# Minibinder design against a nuclear pore complex subunit

The target was a nuclear pore complex subunit from Bacteroidota.

Target sequence: MEPLLIEKTDDTPGIHFDPAQNIFQIAGKSMPENPVKFYSKVFEWLNTFSSEVDSGTSILLNVRFDYFNTASSKLFLDLLDLFAELVEAGATVKVLWNYRKGDDDMKDAGEEYAEMVEIPFEYKEN

Starting binder sequence: SEEEFIEAFWELLEEGLEEIKEEVEETEEDEEEAEEVLEEMEKDFIEDALDIVEFALEQGEDEEDLKQFMRFLLNRALRRARRRR

Backbone model:
């Protein structure tokens, strides 16, 4: 399956999903002008990937948001639900949630997502 | 319908505000501090909820999607109330 590569901009995160290299990364700011349009590309890729993922596949989703607005936070929850569906298909999924030292709001955001989805989270202060 | 969706939103908002109030009152012994914390918590919850209902209406999301994210916002508020006490 071809990797998903979206370049980071001032308003949208960079996304690098490459199953062949076992790379799953999201980083940057998320306040797109059209959040549904931006994230639909990611959802379409994940839906295709879910039909191809092998039982026993291990995924570490590495997330480092600098900032995200409320619309992005809603769409990211939808994104995590798609990863949770991979667990039902037999994959092992874990989230590595990065937050900057002193950024209690970002750390809390990771913990809030962890309460809503059936995916284990690890937290990394940077 | 849009009217039914908005009615559901107000019910979820009211229920969430009641839960926040109960949590703040259970965690804050000082009545003046409880009122200050509650005012801040309610403001933050309402602002986030209003943002997401506007987004949801623009996208045509259904009641179940709204309920899921309102629960996410409520969990965030309750967590903050427990930590700030």
């Amino acid at each position: 399956m071809e990797p998903l590569l979206i370049e980071k901009t001032d308003d949208t995160p960079g996304i690098h999903f490459d199953p062949a290299q076992n790379i799953f990364q999201i980083a940057g700011k998320s306040m797109p002008e059209n959040p549904v349009k931006f994230y639909s590309k990611v959802f379409e890729w994940l839906n295709t990937f879910s039909s191809e993922v092998d039982s026993g596949t291990s995924i570490l989703l590495n997330v480092r948001f600098d900032y995200f607005n409320t619309a992005s936070s809603k769409l990211f929850l939808d994104l995590l639900d798609l990863f949770a569906e991979l667990v039902e298909a037999g994959a092992t999924v874990k989230v590595l949630w990065n937050y900057r030292k002193g950024d209690d709001d970002m750390k809390d955001a990771g913990e809030e997502y962890a309460e809503m989805v059936e995916i284990p989270f690890e937290y990394k202060e940077n | 319908s849009e009217e039914e969706f908005i009615e559901a939103f107000w019910e979820l908002l009211e229920e969430g505000l009641e839960e926040i109030k109960e949590e703040v009152e259970e965690t804050e012994e000082d009545e003046e501090e409880a009122e200050e914390v509650l005012e801040e918590m309610e403001k933050d919850f309402i602002e986030d909820a209003l943002d997401i209902v506007e987004f949801a209406l623009e996208q045509g999301e259904d009641e179940e999607d709204l309920k899921q994210f309102m629960r996410f916002l409520l969990n965030r508020a309750l967590r903050r109330a427990r930590r700030r006490r």

All structures and binding outcomes here were predicted by computer, and none was measured.

## Positions 69 and 55 on helices 3 and 2

With leucine in place of Phe69 and glutamine in place of Arg83, the binder was predicted to bind far more weakly than the starting design. Both positions lay on its helix 3, where Phe69 had rested against target Thr70, Ser73 and Lys74, and Arg83 had formed salt bridges with target Asp108 and Glu111. No reliable pose emerged. Because a ring and a positive charge were removed together, neither substitution could be blamed alone.

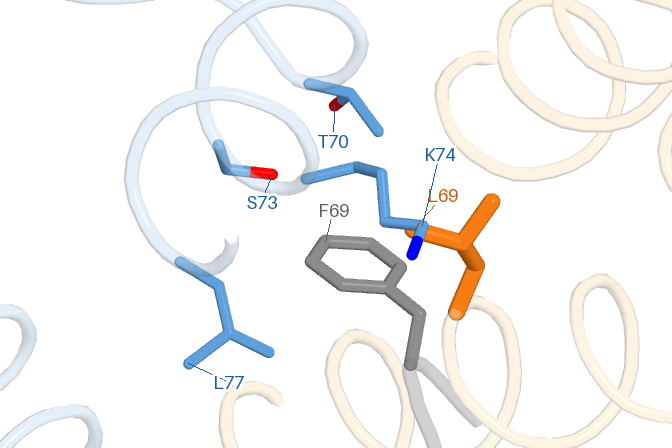
Leucine in place of Phe69 near target Thr70, Ser73, Lys74 and Leu77, with the old side chain gray, the new one orange and target residues blue. These views use one predicted model apiece and draw its polar contacts as dashes; the text follows the consensus of the predictions, so the two can differ.

Modelling methionine in place of Phe69, with no other change, suggested far poorer binding. Again the binder could not be placed with confidence. Methionine is hydrophobic but flexible, so the target surface around Ser73 and Lys74 may have needed the broad, rigid face of a ring. The starting design remained the current lead.

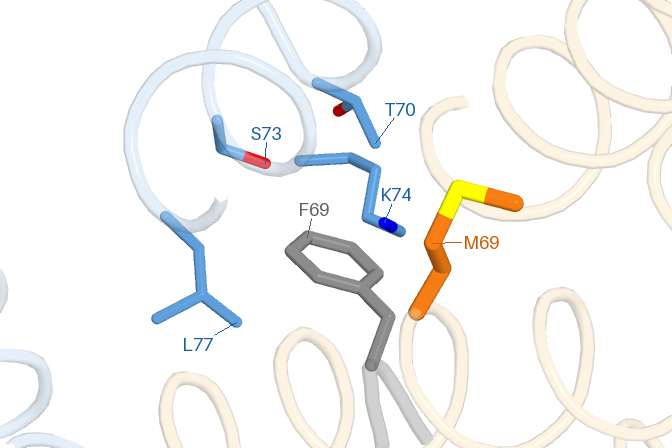
Methionine in place of Phe69, beside target Thr70, Ser73, Lys74 and Leu77.

Once histidine stood in place of Phe55 on binder helix 2, binding was expected to fall sharply. The phenylalanine had covered a nonpolar patch made of target Pro35, Val36, Ala71 and Leu75. Histidine's polar ring probably suited that patch poorly, although the pose was too uncertain to show its contacts.

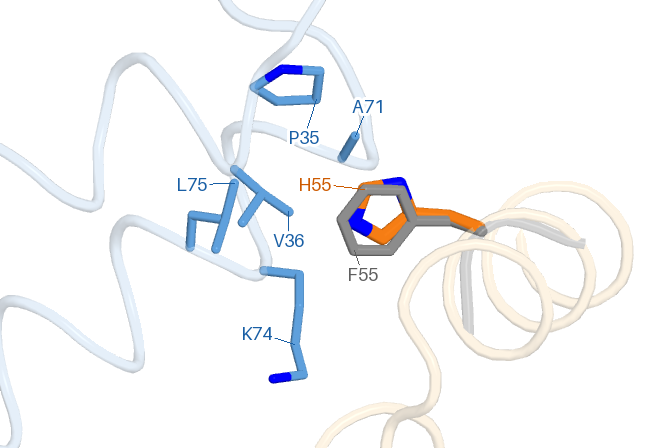
Histidine in place of Phe55, overlaid on the earlier pose near target Pro35, Val36, Ala71 and Leu75.

The design with isoleucine in place of Phe55 was predicted to gain affinity and became the current lead. Ile55 kept the position nonpolar but reached only target Ala71. Elsewhere, binder Asp48 and Arg76 picked up target Thr70, and binder Phe69 reached target Leu77, while binder Gln59, Gln68 and Arg76 each lost a packing contact. The gain may have come from this rearrangement, since the smaller side chain itself covered less of the target.

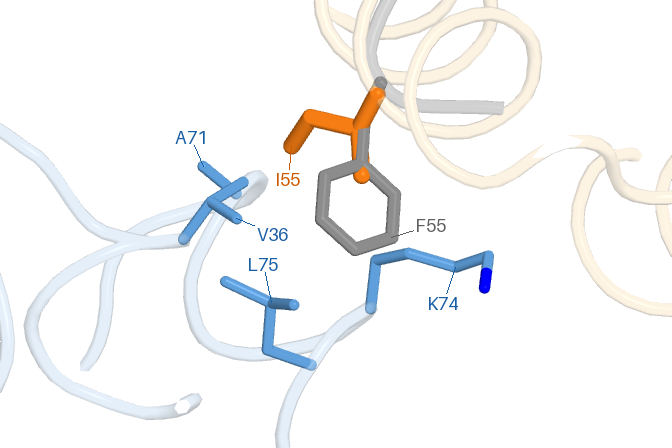
Isoleucine in place of Phe55 near target Val36, Ala71, Lys74 and Leu75, with the old binder overlaid on the new pose.

## The connecting loop and helix 3

With tyrosine in place of Glu61, in the loop between helices 2 and 3, the binder was predicted to bind far more weakly than the current lead. Glu61 had formed a salt bridge with target Lys74 while lying near the like charge of target Asp78. The new design had no dependable pose, but losing the bridge probably outweighed any relief from repulsion.

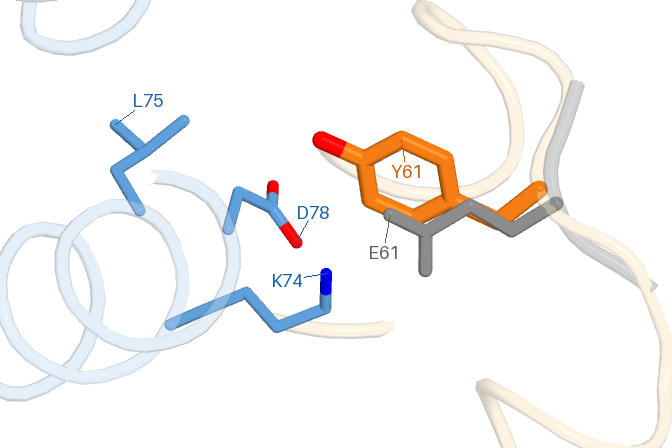
Tyrosine in place of Glu61, overlaid on the earlier pose near target Lys74, Leu75 and Asp78.

Modelling leucine in place of Gln68 together with tyrosine in place of Phe69 suggested much poorer binding. In the current lead, Gln68 hydrogen-bonded to the backbone of target Met116, and Phe69 lay against target Ser73, Lys74 and Leu77. After the substitutions the binder shifted. Its Leu68 only grazed target Ser40 and Glu44, while its Tyr69 met target Phe43 and Leu75 and hydrogen-bonded to target Asp78. Either substitution could have unsettled the earlier fit.

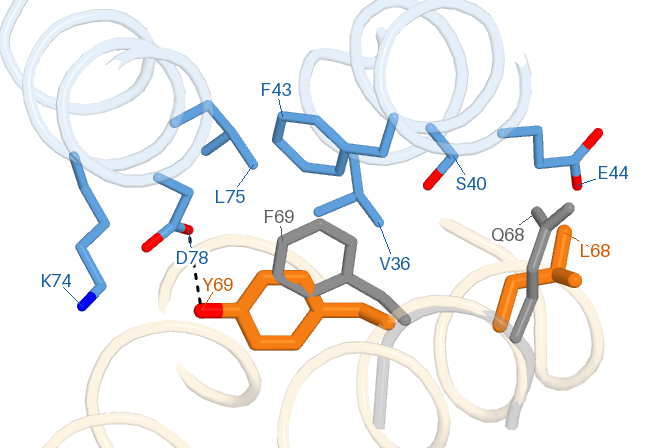
Leucine in place of Gln68 and tyrosine in place of Phe69 near target Ser40, Phe43, Glu44, Leu75 and Asp78, with the old binder overlaid on the new pose.

Once the binder carried tyrosine in place of both Phe69 and Arg76, binding was expected to decrease. Tyr69 kept the ring's packing and added hydrogen bonds to target Ser73 and the backbone of target Lys74. Position 76 gave up its hydrogen bond to target Thr70 for one to the backbone of target Asp105, and also lay against target Asp108 and Ala109. Burying a hydroxyl or removing a positive charge near those acids may have cost more than the new bonds returned, but the two effects could not be separated.

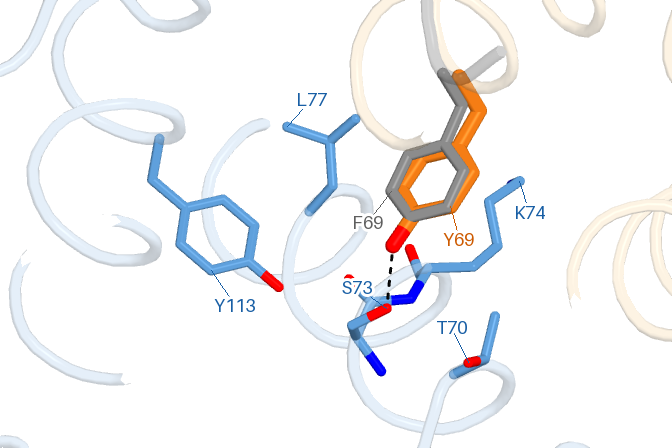
Tyrosine in place of Phe69, among target Thr70, Ser73, Lys74, Leu77 and Tyr113.

The design with arginine in place of Gln68 was predicted to gain a great deal of affinity. Like the glutamine, binder Arg68 lay against target Met116 and hydrogen-bonded to its backbone. It also packed against target Leu77 and formed a salt bridge with target Asp81. Arginine appeared to suit both sides of this site, with a long stem for the nonpolar residues and a charged tip for the acid. This design, carrying Ile55 and Arg68, became the current lead.

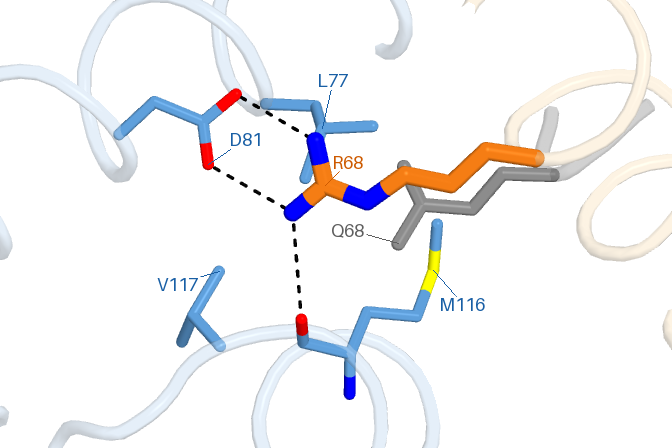
Arginine in place of Gln68, with target Leu77, Asp81, Met116 and Val117.

With lysine in place of Arg76, the binder was predicted to bind more weakly. Arginine had hydrogen-bonded to target Thr70, which lysine scarcely reached, and the salt bridge between binder Arg80 and target Asp105 also disappeared. Since both side chains are positive, arginine's reach or hydrogen-bonding geometry may have made the difference in this pose.

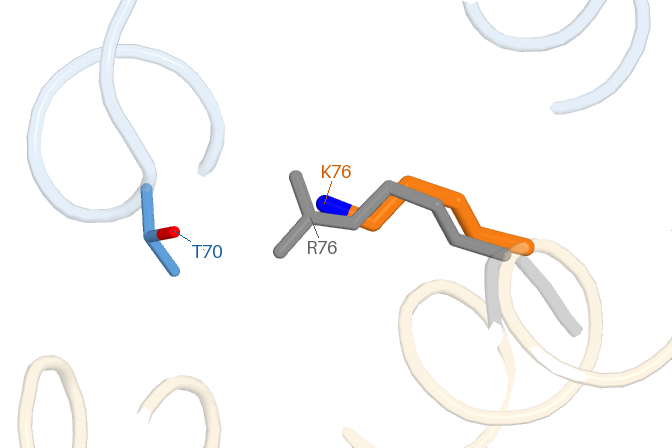
Lysine in place of Arg76, next to target Thr70.

## Helix 2 and the loop around target Lys74

Modelling arginine in place of Lys21 along with phenylalanine in place of Ile55 suggested better binding, and both were carried into the current lead. Position 21, on binder helix 1, made no lasting target contact before or after. Ile55 had by now been touching target Val36 and Ala71, whereas the restored ring covered target Val36, Lys74 and Leu75. Binder Arg76 left target Thr70 for target Ala109, and binder Arg79 gained a salt bridge with target Glu111.

Isoleucine had been preferred at position 55 earlier, so Arg68 may have changed which side chain fitted best. An indirect effect of Arg21 was also possible, and neither substitution could take sole credit.

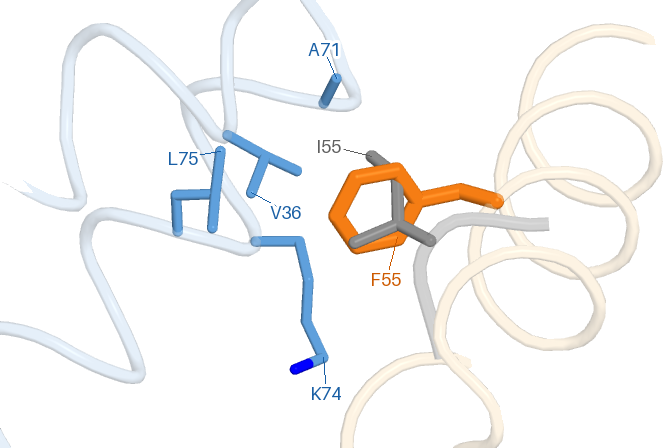
Phenylalanine in place of Ile55, with target Val36, Ala71, Lys74 and Leu75.

Once phenylalanine stood in place of Glu61 in the binder's loop, binding was expected to drop steeply. The ring lay against target Lys74 but could not replace the salt bridge, and binder Phe55 lost its own contact with that lysine. Some new packing elsewhere did not compensate. As with tyrosine here, the likely cost was the missing negative charge.

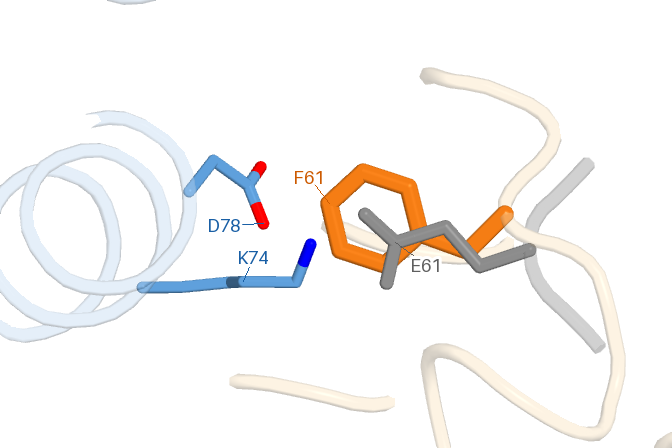
Phenylalanine in place of Glu61, beside target Lys74 and Asp78.

The design with glutamate in place of Ile52, on binder helix 2, was predicted to lose affinity. Isoleucine had packed against target Thr70 and Lys74, while glutamate only brushed them and formed no salt bridge with the lysine. Binder Arg68 also lost its hydrogen bond to the backbone of target Met116. A charged group was probably hard to accommodate here, even with an opposite charge nearby.

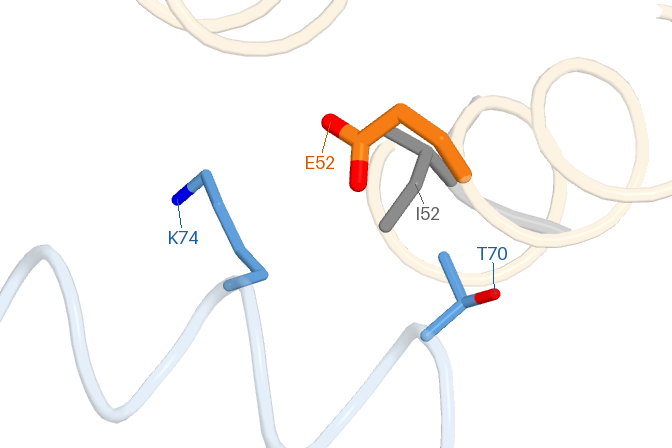
Glutamate in place of Ile52, beside target Thr70 and Lys74.

## Packing along the two contact helices

With leucine in place of Arg76, the binder was predicted to bind about as strongly as before, and the current lead was kept. Arg76 had rested on target Ala109 and Glu112, whereas leucine rested on target Asp108. Binder Arg79 gained a salt bridge with that aspartate, and binder Arg71 took over packing on target Met116 from binder Arg68. Arg76 no longer hydrogen-bonded to target Thr70 in the current lead, which may explain why it was easier to replace than when lysine was tried.

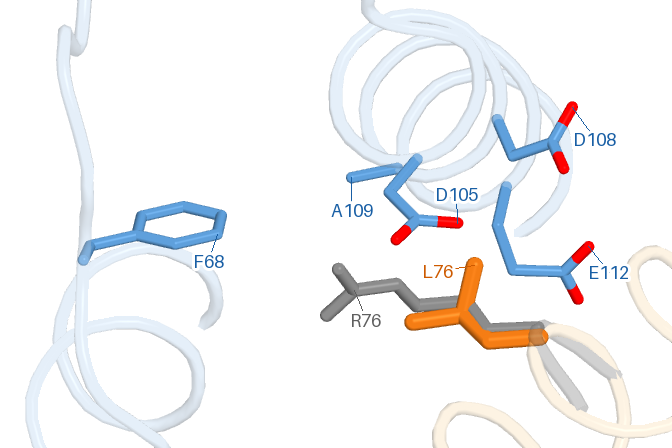
Leucine in place of Arg76, near target Asp105, Asp108, Ala109 and Glu112.

Modelling aspartate in place of Glu4 with leucine in place of Ile52 suggested essentially unchanged binding, and neither was kept. Position 4, on binder helix 1, had no steady contact with the target in either form. Leu52 sat more loosely against target Thr70 and Lys74 than isoleucine had, and binder Asp48 lost its hydrogen bond to that threonine. New packing of binder Asp51 on target Thr70 and binder Phe72 on target Ala109 may have made up the difference.

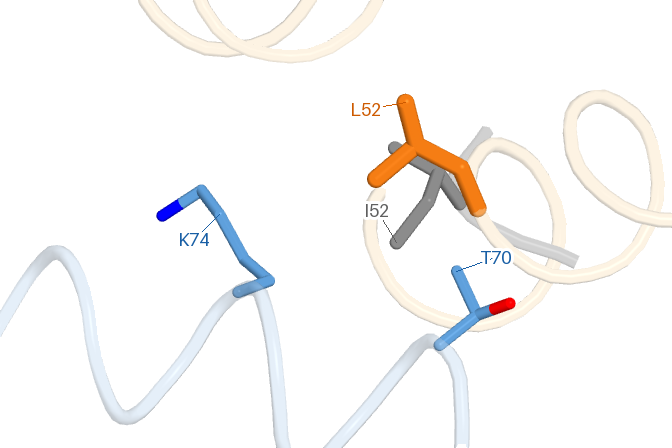
Leucine in place of Ile52, beside target Thr70 and Lys74.

When leucine in place of Ile52 was considered alone, binding was expected to stay roughly level with the current lead, which was retained. The same contacts changed, suggesting that binder Asp4 had contributed little. Leucine and glutamate both loosened the packing at position 52, yet only glutamate lowered predicted binding, which pointed to its charge as the likelier problem.

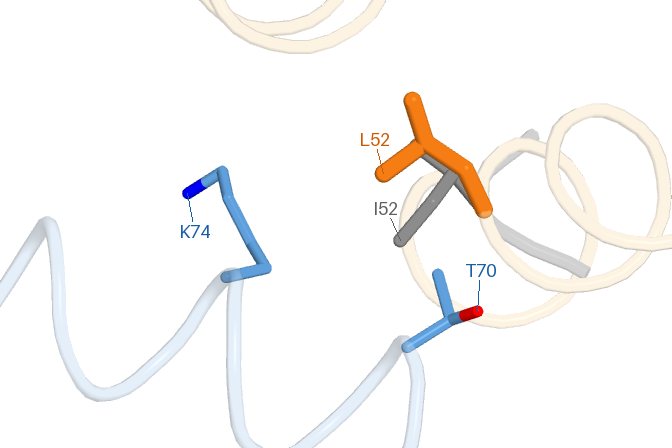
Leucine in place of Ile52 as a single substitution, with target Thr70 and Lys74.

The design with glutamate in place of Phe72 was predicted to lose much of its affinity and had no reliable pose. On binder helix 3, Phe72 had nestled against target Glu112, Tyr113 and Met116. The substitution removed a large nonpolar surface and put a negative charge opposite an already acidic target helix, and both changes plausibly hurt.

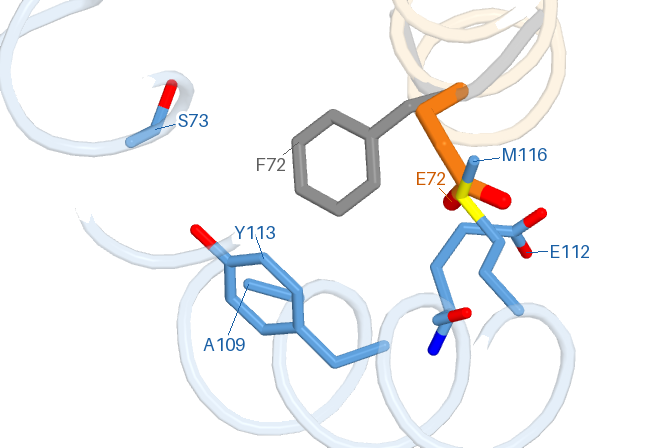
Glutamate in place of Phe72, overlaid on the earlier pose near target Ala109, Glu112, Tyr113 and Met116.

With leucine in place of Arg68, the binder was predicted to bind far more weakly, and its position on the target became uncertain. Leucine could in principle pack against target Leu77 and Met116. Its side chain could supply neither the salt bridge to target Asp81 nor the hydrogen bond to the methionine's backbone, so nonpolar contact alone seemed insufficient here.

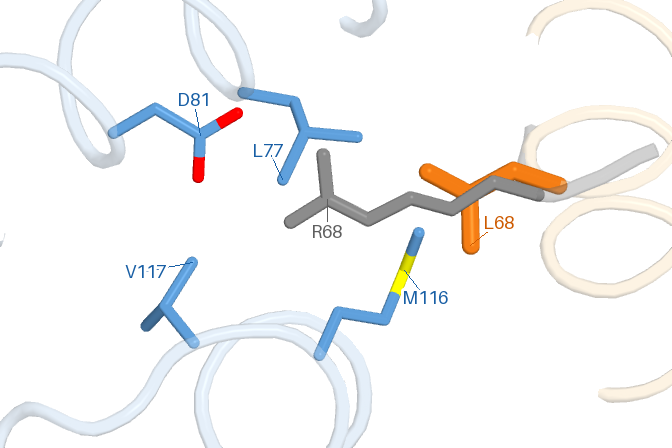
Leucine in place of Arg68, with target Leu77, Asp81, Met116 and Val117.

## The whole interface

The best design overall carried arginine in place of Lys21 and arginine in place of Gln68, with position 55 returned to phenylalanine. It had a confidently modelled interface and was predicted to bind far better than the starting design.

Final binder sequence: SEEEFIEAFWELLEEGLEEIREEVEETEEDEEEAEEVLEEMEKDFIEDALDIVEFALEQGEDEEDLKRFMRFLLNRALRRARRRR

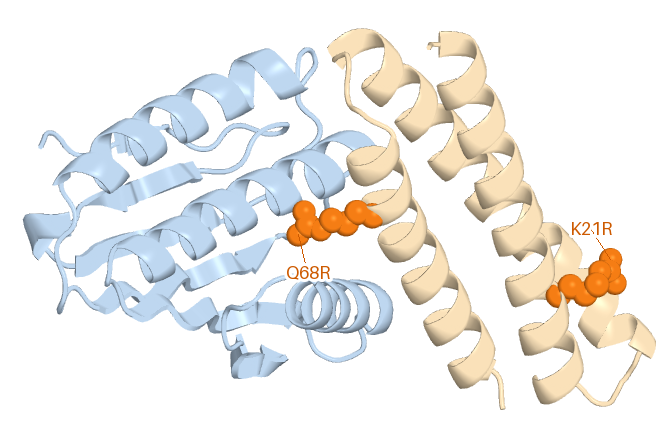
The final complex, with the target pale blue, the binder pale orange and side chains that differ from the start as orange spheres.

The predictions favored a nonpolar center flanked by well-placed charges. Binder Phe69 lay against target Ser73 and Lys74, and binder Phe72 against target Glu112, Tyr113 and Met116. On helix 2, position 52 accepted isoleucine or leucine, while position 55 suited phenylalanine or isoleucine, apparently depending on the rest of the design.

The clearest single gain came from arginine at binder position 68, which paired with target Asp81 while packing against target Leu77 and Met116. Glutamate was favored at binder position 61, opposite target Lys74. Binder Arg79, Arg80 and Arg83 formed salt bridges along the target's acidic stretch from Asp104 to Glu112, though none was tested alone. Binder position 76 tolerated leucine in the final design, although lysine had fared worse than arginine earlier.

The predictions argued against histidine at binder position 55, glutamate at 52 or 72, an aromatic residue at 61 and leucine at 68. They also favored leaving Phe69 alone, since every design that replaced it, singly or with another substitution, was predicted to bind more weakly.